# Side-chain chemistry at the interface of a ZapA minibinder

The site on the Vagococcus cell division protein ZapA poses a mixed chemical problem. It combines a largely nonpolar helical face, an exposed β-strand edge and a rim of charged residues, so a binder has to combine close packing with backbone hydrogen bonding while accommodating those charges.

Target sequence: MTQTKNRYKAKIANKTYTIIGTESKVHMDIVTEIANKQLAEIRDIAPETTLENASILLGINALSDQLKKEEKAMRLEAQMKKMTAEMEELKNKMKRTEELEARLEKYTSLENSAKEALVNGGEQLELTDQELSPQEAQSIMNQQVREKIQQNSHEFK

Starting 80-residue minibinder: GSSLSDDEAIGLLMMFLAIANIASKSKLRSPEDRKKFREELLKVIEGVRSGEEKVTFKLGNNEIKFDLKDMVIEFDLDAN

Co-folded model of the target and the binder:
């Protein structure tokens, strides 16, 4: 099919043009119908308009509309690219925050378990005291606070 | 100025519609691309008004061949 072109006979007003290309018959039927409708609308609005002037006006309008759509598409694509980049950055920050919150909760639970073990007789000290230093616990908390300041994170409270 | 017959007027319309299709595929976004587009468009219009039987519009890898005598439009898109 890529080597084969279709022949389509487009009837515009009372003239027939042969169009050779790769577009489907369904597509060409729609294009032809739109062109004939728009040509008739121009002639309805200005019935003394020659076929020449109506044809030029329709052609110019089609070109103008295409250029305007391309300008709008270009602006929308730039906006979408910017928004996508911002969303990815936010997702990465949220993932890091969730990971740090989970680690903080784990360490808080281990600390509370170590305190309970000390009260109940001091067993299990090698598990909790050896795995988390006060400096490590403080470092995790400090990092979490800094990330909250950078993000409006109501999830902490 | 000159006046166009009905056949020439419909031919011009078909040429504008075909060229609008190429404009869609070429995404005329730079001033240089738009200048080339206008130059090719003007060449096609002048060819019609001067009575040429065959006119070609070329933009990048896309080409349209207009046979105004036989009323044929041939698209060659992404021609190497």
């Amino acid at each position: 099919m890529t080597q084969t072109k279709n022949r389509y006979k487009a009837k515009i007003a009372n003239k027939t043009y042969t169009i050779i290309g790769t577009e489907s018959k369904v597509h060409m039927d729609i294009v032809t119908e739109i062109a004939n409708k728009q040509l008739a609308e121009i002639r309805d609005i200005a019935p003394e308009t020659t076929l020449e002037n109506a044809s030029i006006l329709l052609g110019i309008n089609a070109l103008s509309d295409q250029l305007k759509k391309e300008e709008k598409a270009m602006r929308l694509e730039a906006q979408m690219k910017k928004m996508t980049a911002e969303m990815e950055e936010l997702k990465n920050k949220m993932k890091r925050t969730e990971e740090l919150e989970a680690r903080l909760e784990k360490y808080t639970s281990l600390e509370n378990s170590a305190k309970e073990a000390l009260v109940n007789g001091g067993e299990q000290l090698e598990l909790t005291d050896q795995e988390l230093s006060p400096q490590e616990a403080q470092s995790i908390m400090n990092q979490q606070v800094r990330e909250k300041i950078q993000q409006n994170s109501h999830e902490f409270k | 100025g000159s006046s166009l017959s009905d056949d020439e007027a419909i031919g011009l319309l078909m040429m504008f519609l075909a060229i609008a299709n190429i404009a869609s595929k070429s995404k005329l976004r730079s001033p240089e691309d738009r200048k080339k587009f206008r130059e090719e468009l003007l060449k096609v219009i002048e060819g019609v008004r001067s009575g040429e039987e065959k006119v070609t519009f070329k933009l990048g890898n896309n080409e349209i061949k207009f046979d105004l005598k036989d009323m044929v439009i041939e698209f060659d898109l992404d021609a190497n």

All structures and binding effects described here were computed, and none were measured. In the starting model, the binder's first helix lay along the target's helical face, and its third strand paired with the target's Thr18 and Ile20. Each variant was built on the current lead, meaning the best design up to that point, and compared with it.

## 1. L13Y

Binder Leu13, in the first helix, packed against the target's Ser55 and Leu58. With tyrosine there, the design was predicted to bind far worse. The model could not place the binder confidently, so the reason is an inference: a rigid ring with a polar tip may not fit where leucine nestled between helices.

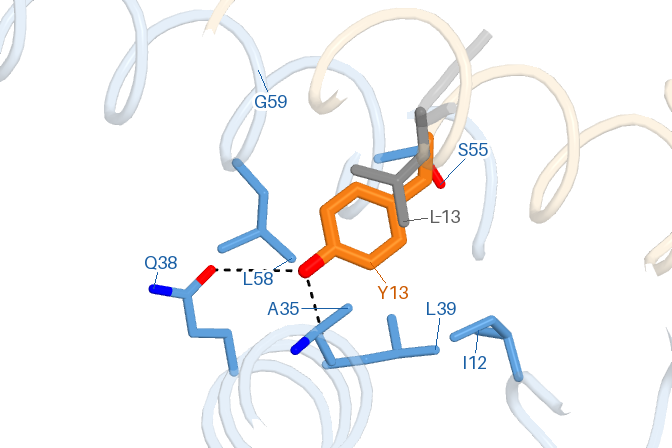
L13Y near target Ser55, Leu58 and Gly59, with the old side chain gray, the new one orange and target residues blue. The close-ups each come from a single predicted structure, whose polar contacts are dashed; some don't hold up in repeat predictions, and the text doesn't count them.

## 2. M71W

In the binder's third strand, Met71 rested on target Tyr17 and formed a backbone hydrogen bond with Thr18. The tryptophan variant was predicted to bind much worse. No reliable complex emerged. Methionine can bend around an aromatic neighbor, whereas a broad indole may have crowded the strand pairing.

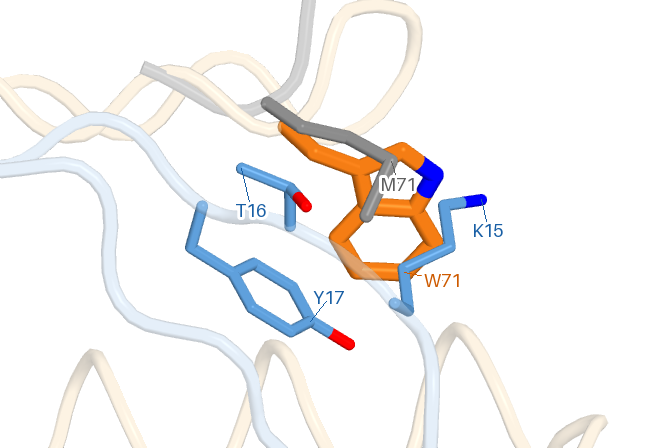
M71W beside target Lys15, Thr16 and Tyr17.

## 3. F16Q, K27H and R29Y

Phe16 in the binder's first helix covered target Gly59. In the following loop, Lys27 touched target Glu70, while Arg29 lay against Met74 and formed salt bridges with Glu70 and Glu77.

Predicted binding was far worse, and the binding geometry was uncertain. The variant put a polar amide on a nonpolar surface and removed positive charge beside an acidic patch. Either could have been costly, but the effects cannot be separated.

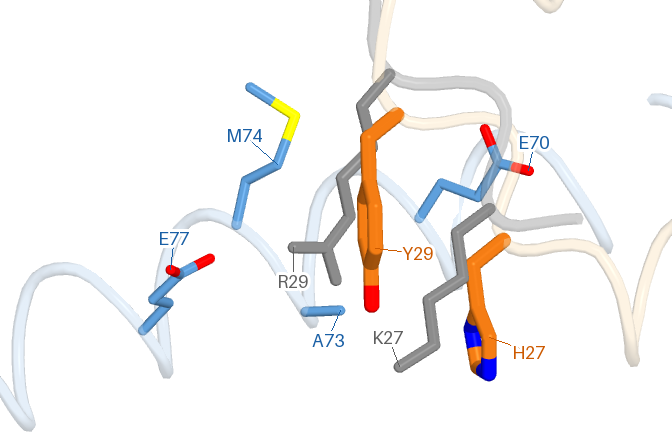
R29Y and K27H near target Glu70, Met74 and Glu77.

## 4. E74Y

Glu74, on the binder's pairing strand, made a salt bridge with target Lys5 and leaned on Ile20. Tyrosine was predicted to bind worse, without a trustworthy pose. It could in principle still cover the isoleucine, but it has no charge to offer the lysine, which may explain the loss.

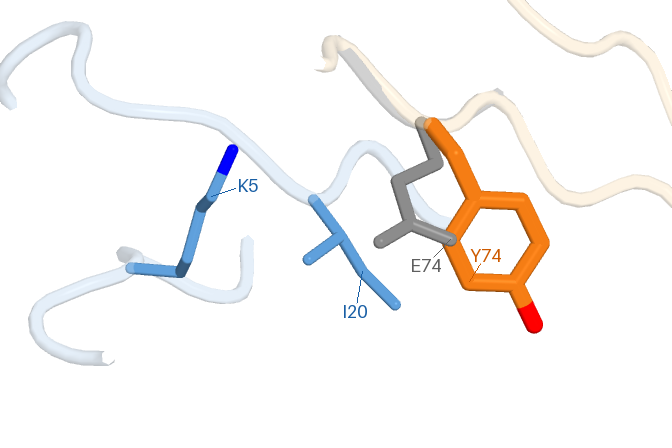
E74Y with target Lys5 and Ile20.

## 5. F75Q

The next binder residue, Phe75, packed on target Ile19 and hydrogen-bonded through its backbone to Lys5 and Ile20. The model predicted worse binding for glutamine.

Only the backbone pairing with Ile20 remained at this position, and binder Val72 also lost contact with target Thr18. A polar amide was probably a poor match for these nonpolar surroundings.

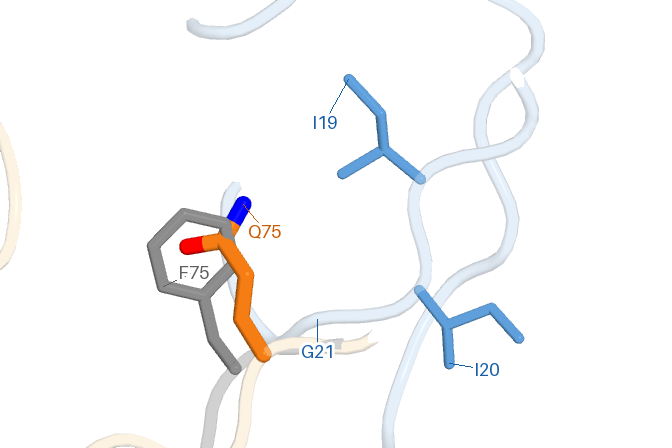
F75Q alongside target Ile19, Ile20 and Gly21.

## 6. A20S, L68F and I73H

Binder Ala20, in the first helix, touched target Leu63, and the loop residue Leu68 grazed Tyr17. Ile73 packed on the same tyrosine while pairing with the backbone of target Thr18 and Ile20.

This combination was predicted to bind far worse, and its placement was unreliable. Serine and histidine both added polarity at nonpolar contacts, a plausible penalty, although no single change can be blamed.

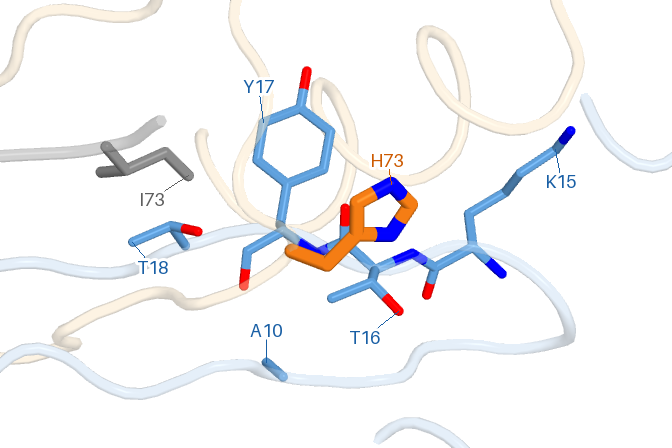
I73H, laid onto the earlier design's pose, near target Lys15, Tyr17 and Thr18.

## 7. A20V

Here binder Ala20, with its contact to target Leu63, was changed alone. Valine was predicted to bind better, and this variant became the current lead.

Val20 kept the Leu63 contact and also reached target Ala62 and Gln66. Elsewhere, the backbone of binder Ala9 gained a hydrogen bond to target Ser55. The extra methyl groups probably filled space that alanine had left empty, without introducing a polar group that needed a partner.

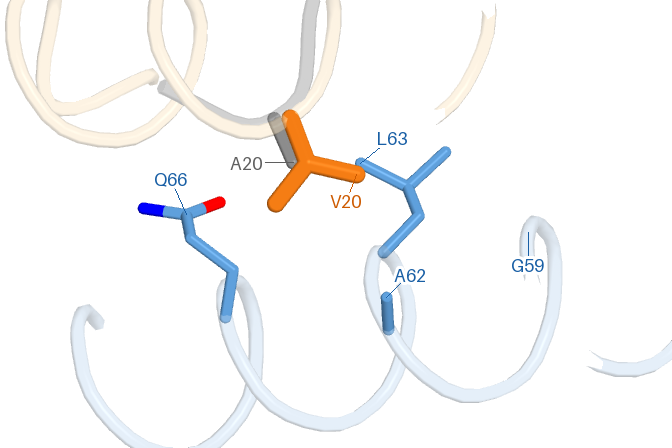
A20V against target Gly59, Ala62, Leu63 and Gln66.

## 8. L13Y

The tyrosine change was repeated with Val20 in place, again replacing the binder leucine that contacted target Ser55 and Leu58. It was once more predicted to bind far worse, with no dependable pose. The same result in both backgrounds suggests a local mismatch of size or polarity.

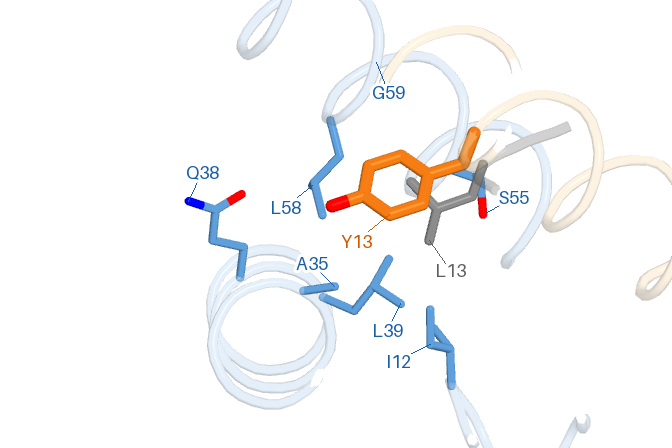
L13Y among target Ile12, Leu39, Ser55 and Leu58.

## 9. R49E

Arg49, in the binder's second helix, had no persistent contact with the target. The glutamate variant was predicted to bind much worse, and the model did not settle on a complex. Repulsion from nearby target Glu52 is conceivable, but the contacts do not explain so large an effect.

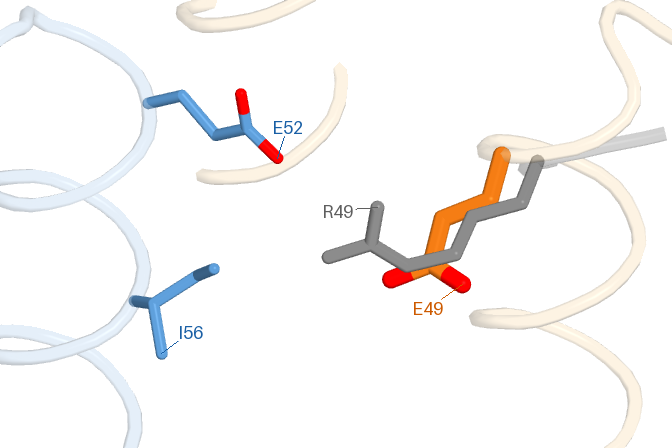
R49E near target Glu52 and Ile56.

## 10. M71K

This change replaced binder Met71, which lay on target Tyr17 and paired with Thr18. Predicted binding was better, so Lys71 joined Val20 in the current lead.

Both contacts persisted, so they do not account for the gain. Unlike tryptophan, lysine is slender and flexible, and it may have laid its methylene groups on the ring while leaving its charge in water.

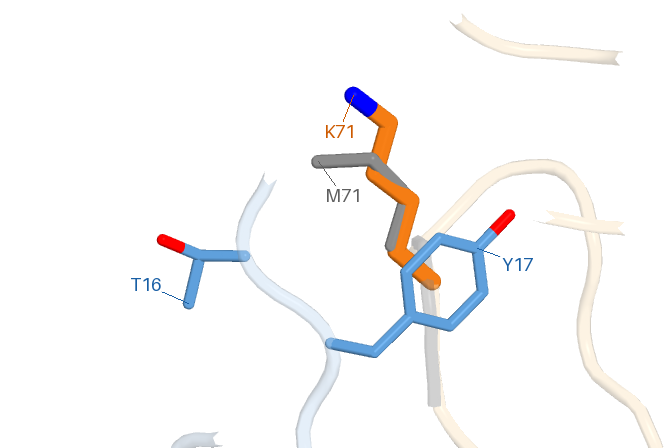
M71K next to target Thr16 and Tyr17.

## 11. L12E

Leu12, in the binder's first helix, packed against target Ile56. With glutamate, the design was predicted to bind far worse.

Glu12 only brushed Ile56. Binder residues 7, 10 and 11 gained contacts with target Tyr17, but these did not compensate. The likely cost was exchanging hydrophobic packing for a carboxylate, which is expensive to remove from water.

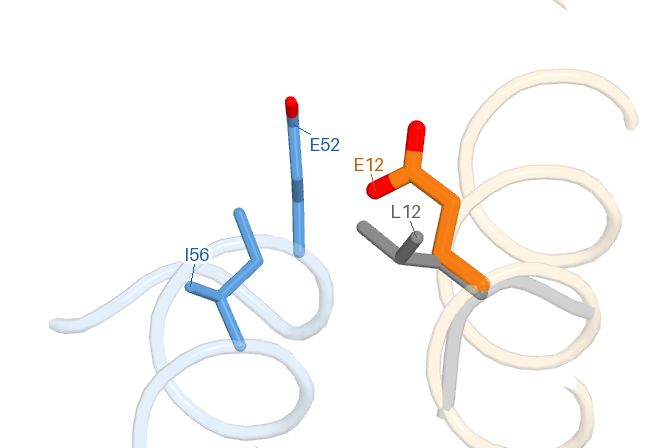
L12E by target Glu52 and Ile56.

## 12. D7E, L17R and K71R

In the binder's first helix, Asp7 formed a salt bridge with target Lys15, and Leu17 lightly touched Ile12, Ala35 and Ala62. Binder Lys71 sat on target Tyr17 and paired with Thr18.

The variant was predicted to bind far worse and could not be positioned with confidence. D7E and K71R preserved charge, whereas L17R brought a charge into a nonpolar region. That makes L17R the main suspect, though it was not tested alone.

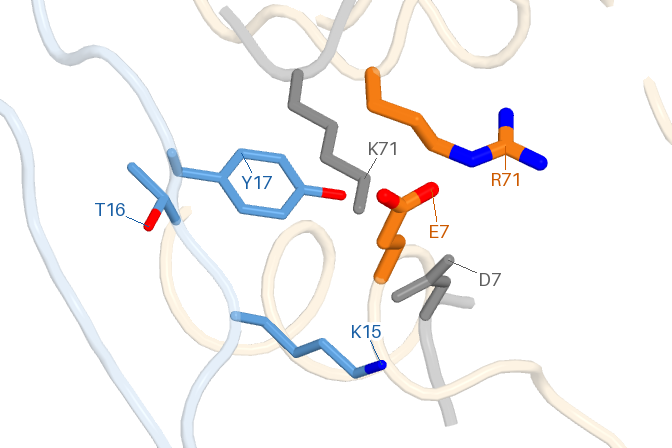
K71R and D7E, laid onto the earlier design's pose, near target Lys15, Thr16 and Tyr17.

## 13. V72I

Val72, in the binder's third strand, contacted target Ile20. Isoleucine was predicted to bind about equally well and was not kept. It made the same contact, suggesting that either β-branched side chain suited the strand and that the added carbon contributed little.

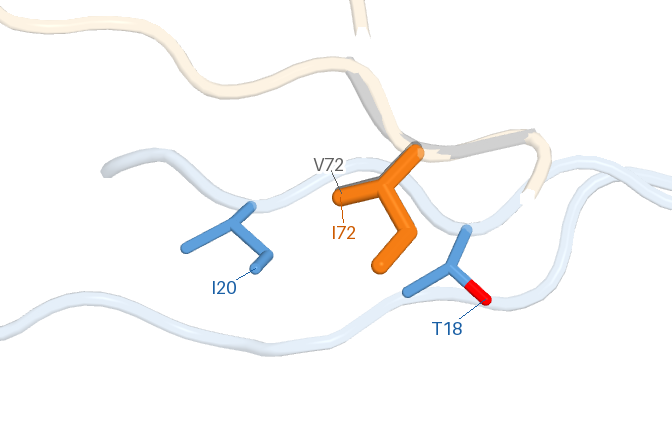
V72I with target Thr18 and Ile20.

## 14. S24R

Late in the binder's first helix, Ser24 touched target Gln66. Arginine left predicted binding essentially unchanged, so the current lead stood. Arg24 still contacted Gln66 but formed no salt bridge, and its charged end probably pointed into solvent.

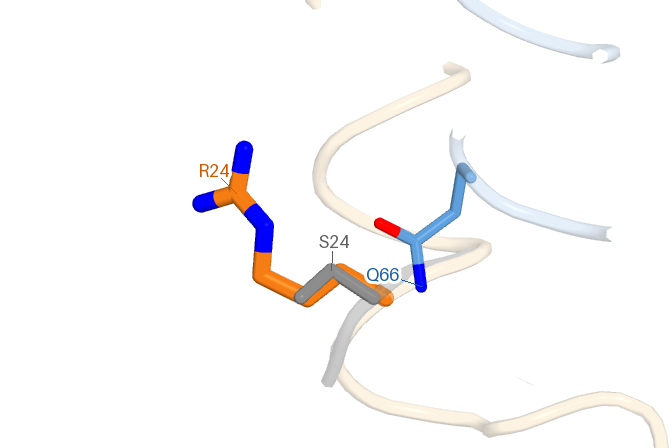
S24R beside target Gln66.

## 15. F16L, R49K and F75V

Binder Phe16 covered target Gly59, and Arg49 lacked a lasting partner. Phe75 packed on target Ile19, with backbone hydrogen bonds to Lys5 and Ile20. Together, the changes were predicted to bind better, and all three entered the current lead.

Leu16 still covered Gly59, Lys49 formed a salt bridge with target Glu52, and Val75 retained only the backbone pairing with Ile20. Binder Asp7 and Asn21 gained hydrogen bonds to target Tyr17 and Glu23, respectively, while binder Met14 shifted from target Ile19 to Ala10.

The smaller hydrophobic residues may have let the binder seat differently, but credit cannot be assigned to one change. Valine gave up the same Ile19 and Lys5 contacts as glutamine had, so those were apparently dispensable in this combination.

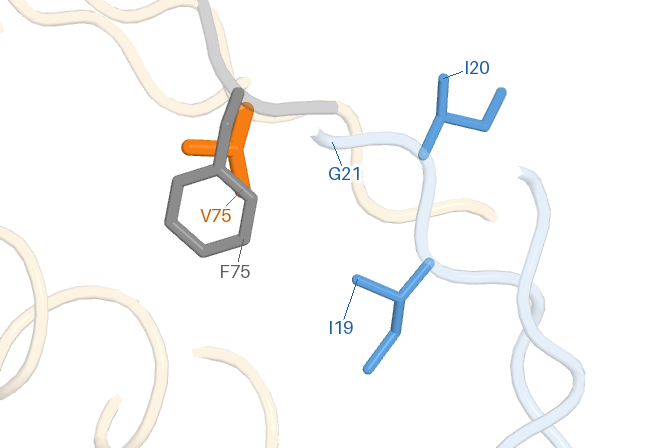
F75V along target Ile19, Ile20 and Gly21.

## 16. N21Q

Asn21, in the binder's first helix, hydrogen-bonded to target Glu23. Glutamine was predicted to bind neither better nor worse to any clear degree, and was set aside.

Gln21 kept the bond and added packing on Glu23. Binder Ser2 gained a hydrogen bond to target Glu52, but binder Lys25 lost its salt bridge with Glu23. These gains and losses may have canceled.

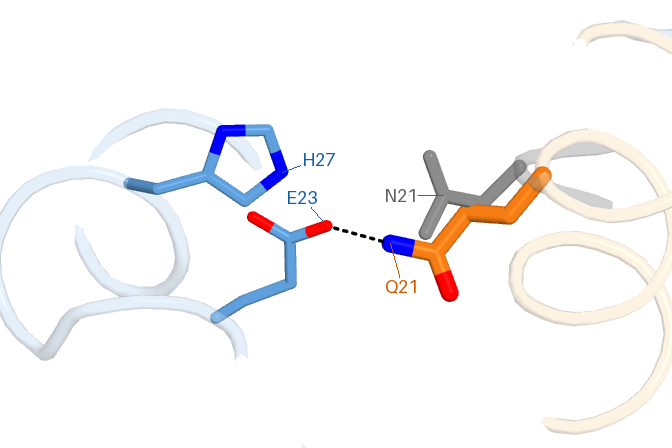
N21Q near target Glu23 and His27.

## 17. D7E, R34K and K49E

Binder Asp7 made a salt bridge with target Lys15 and a backbone hydrogen bond to Tyr17. In the second helix, Arg34 and Lys49 formed salt bridges with target Glu71 and Glu52, respectively. Predicted binding stayed about the same, and the current lead was retained.

All these salt bridges disappeared, and Glu49 sat near the like-charged Glu52. However, Glu7 packed on both Lys15 and Tyr17 and kept its backbone bond, while binder Ala9 hydrogen-bonded to target Ser55. Either these contacts compensated or the salt bridges were worth little. Since glutamate at 49 was tolerated here, simple repulsion is an incomplete explanation for variant 9.

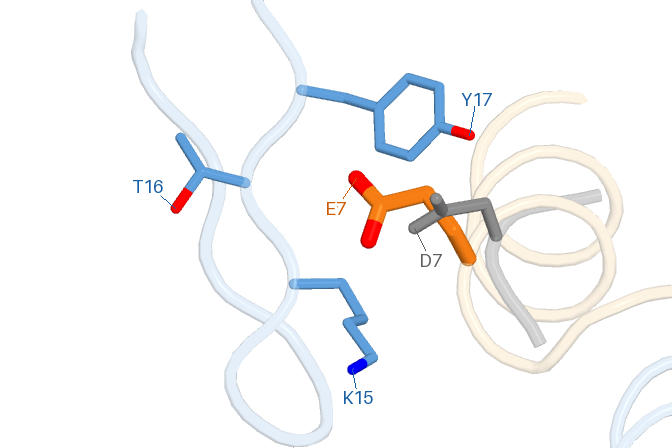
D7E with target Lys15, Thr16 and Tyr17.

## 18. S24H

Binder Ser24, in contact with target Gln66, was changed to histidine. The variant was predicted to bind much like the current lead and was not adopted. His24 added a hydrogen bond to Gln66, but an exposed bond of this kind probably just replaces one with water.

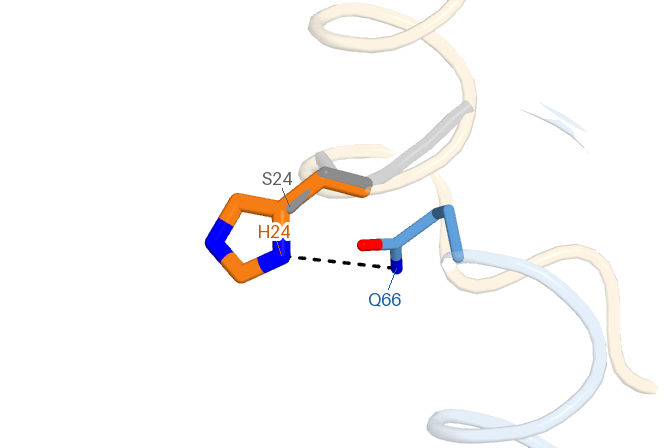
S24H beside target Gln66.

## The resulting design

The best design was variant 15, carrying F16L, A20V, R49K, M71K and F75V. It was predicted to bind far better than the starting design, with a confidently modeled interface.

Final sequence: GSSLSDDEAIGLLMMLLAIVNIASKSKLRSPEDRKKFREELLKVIEGVKSGEEKVTFKLGNNEIKFDLKDKVIEVDLDAN

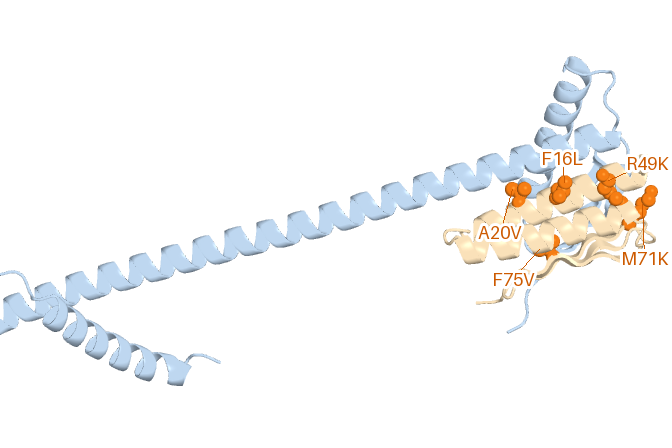
The whole complex, with the target pale blue, the binder pale orange and side chains that differ from the start shown as orange spheres.

## What this target wants from a binder

The predictions favor aliphatic side chains on the binder's first helix: Leu12 against target Ile56, Leu13 against Ser55 and Leu58, and Val20 against Ala62, Leu63 and Gln66. Leucine at 16, over target Gly59, also fit as part of a combined change.

They also favor preserving the backbone pairing of binder residues 71, 73 and 75 with target Thr18 and Ile20. That strand did best with a flexible lysine at 71 on target Tyr17, an acidic residue at 74 facing Lys5, and a nonpolar residue at 75.

At the rim, the best model paired binder Lys27 and Arg29 with the acidic patch around target Glu70, although their contributions were never isolated. Position 24 tolerated varied polar residues, and extra rim hydrogen bonds brought no clear predicted gain.

The changes to avoid, according to the predictions, are tyrosine at 13 or 74, tryptophan at 71, glutamate at 12 and glutamine at 75. Polar or charged residues at 16, 17, 20 and 73 are suspect on the weaker evidence of combined changes, and glutamate at 49 is a risk that depended on context.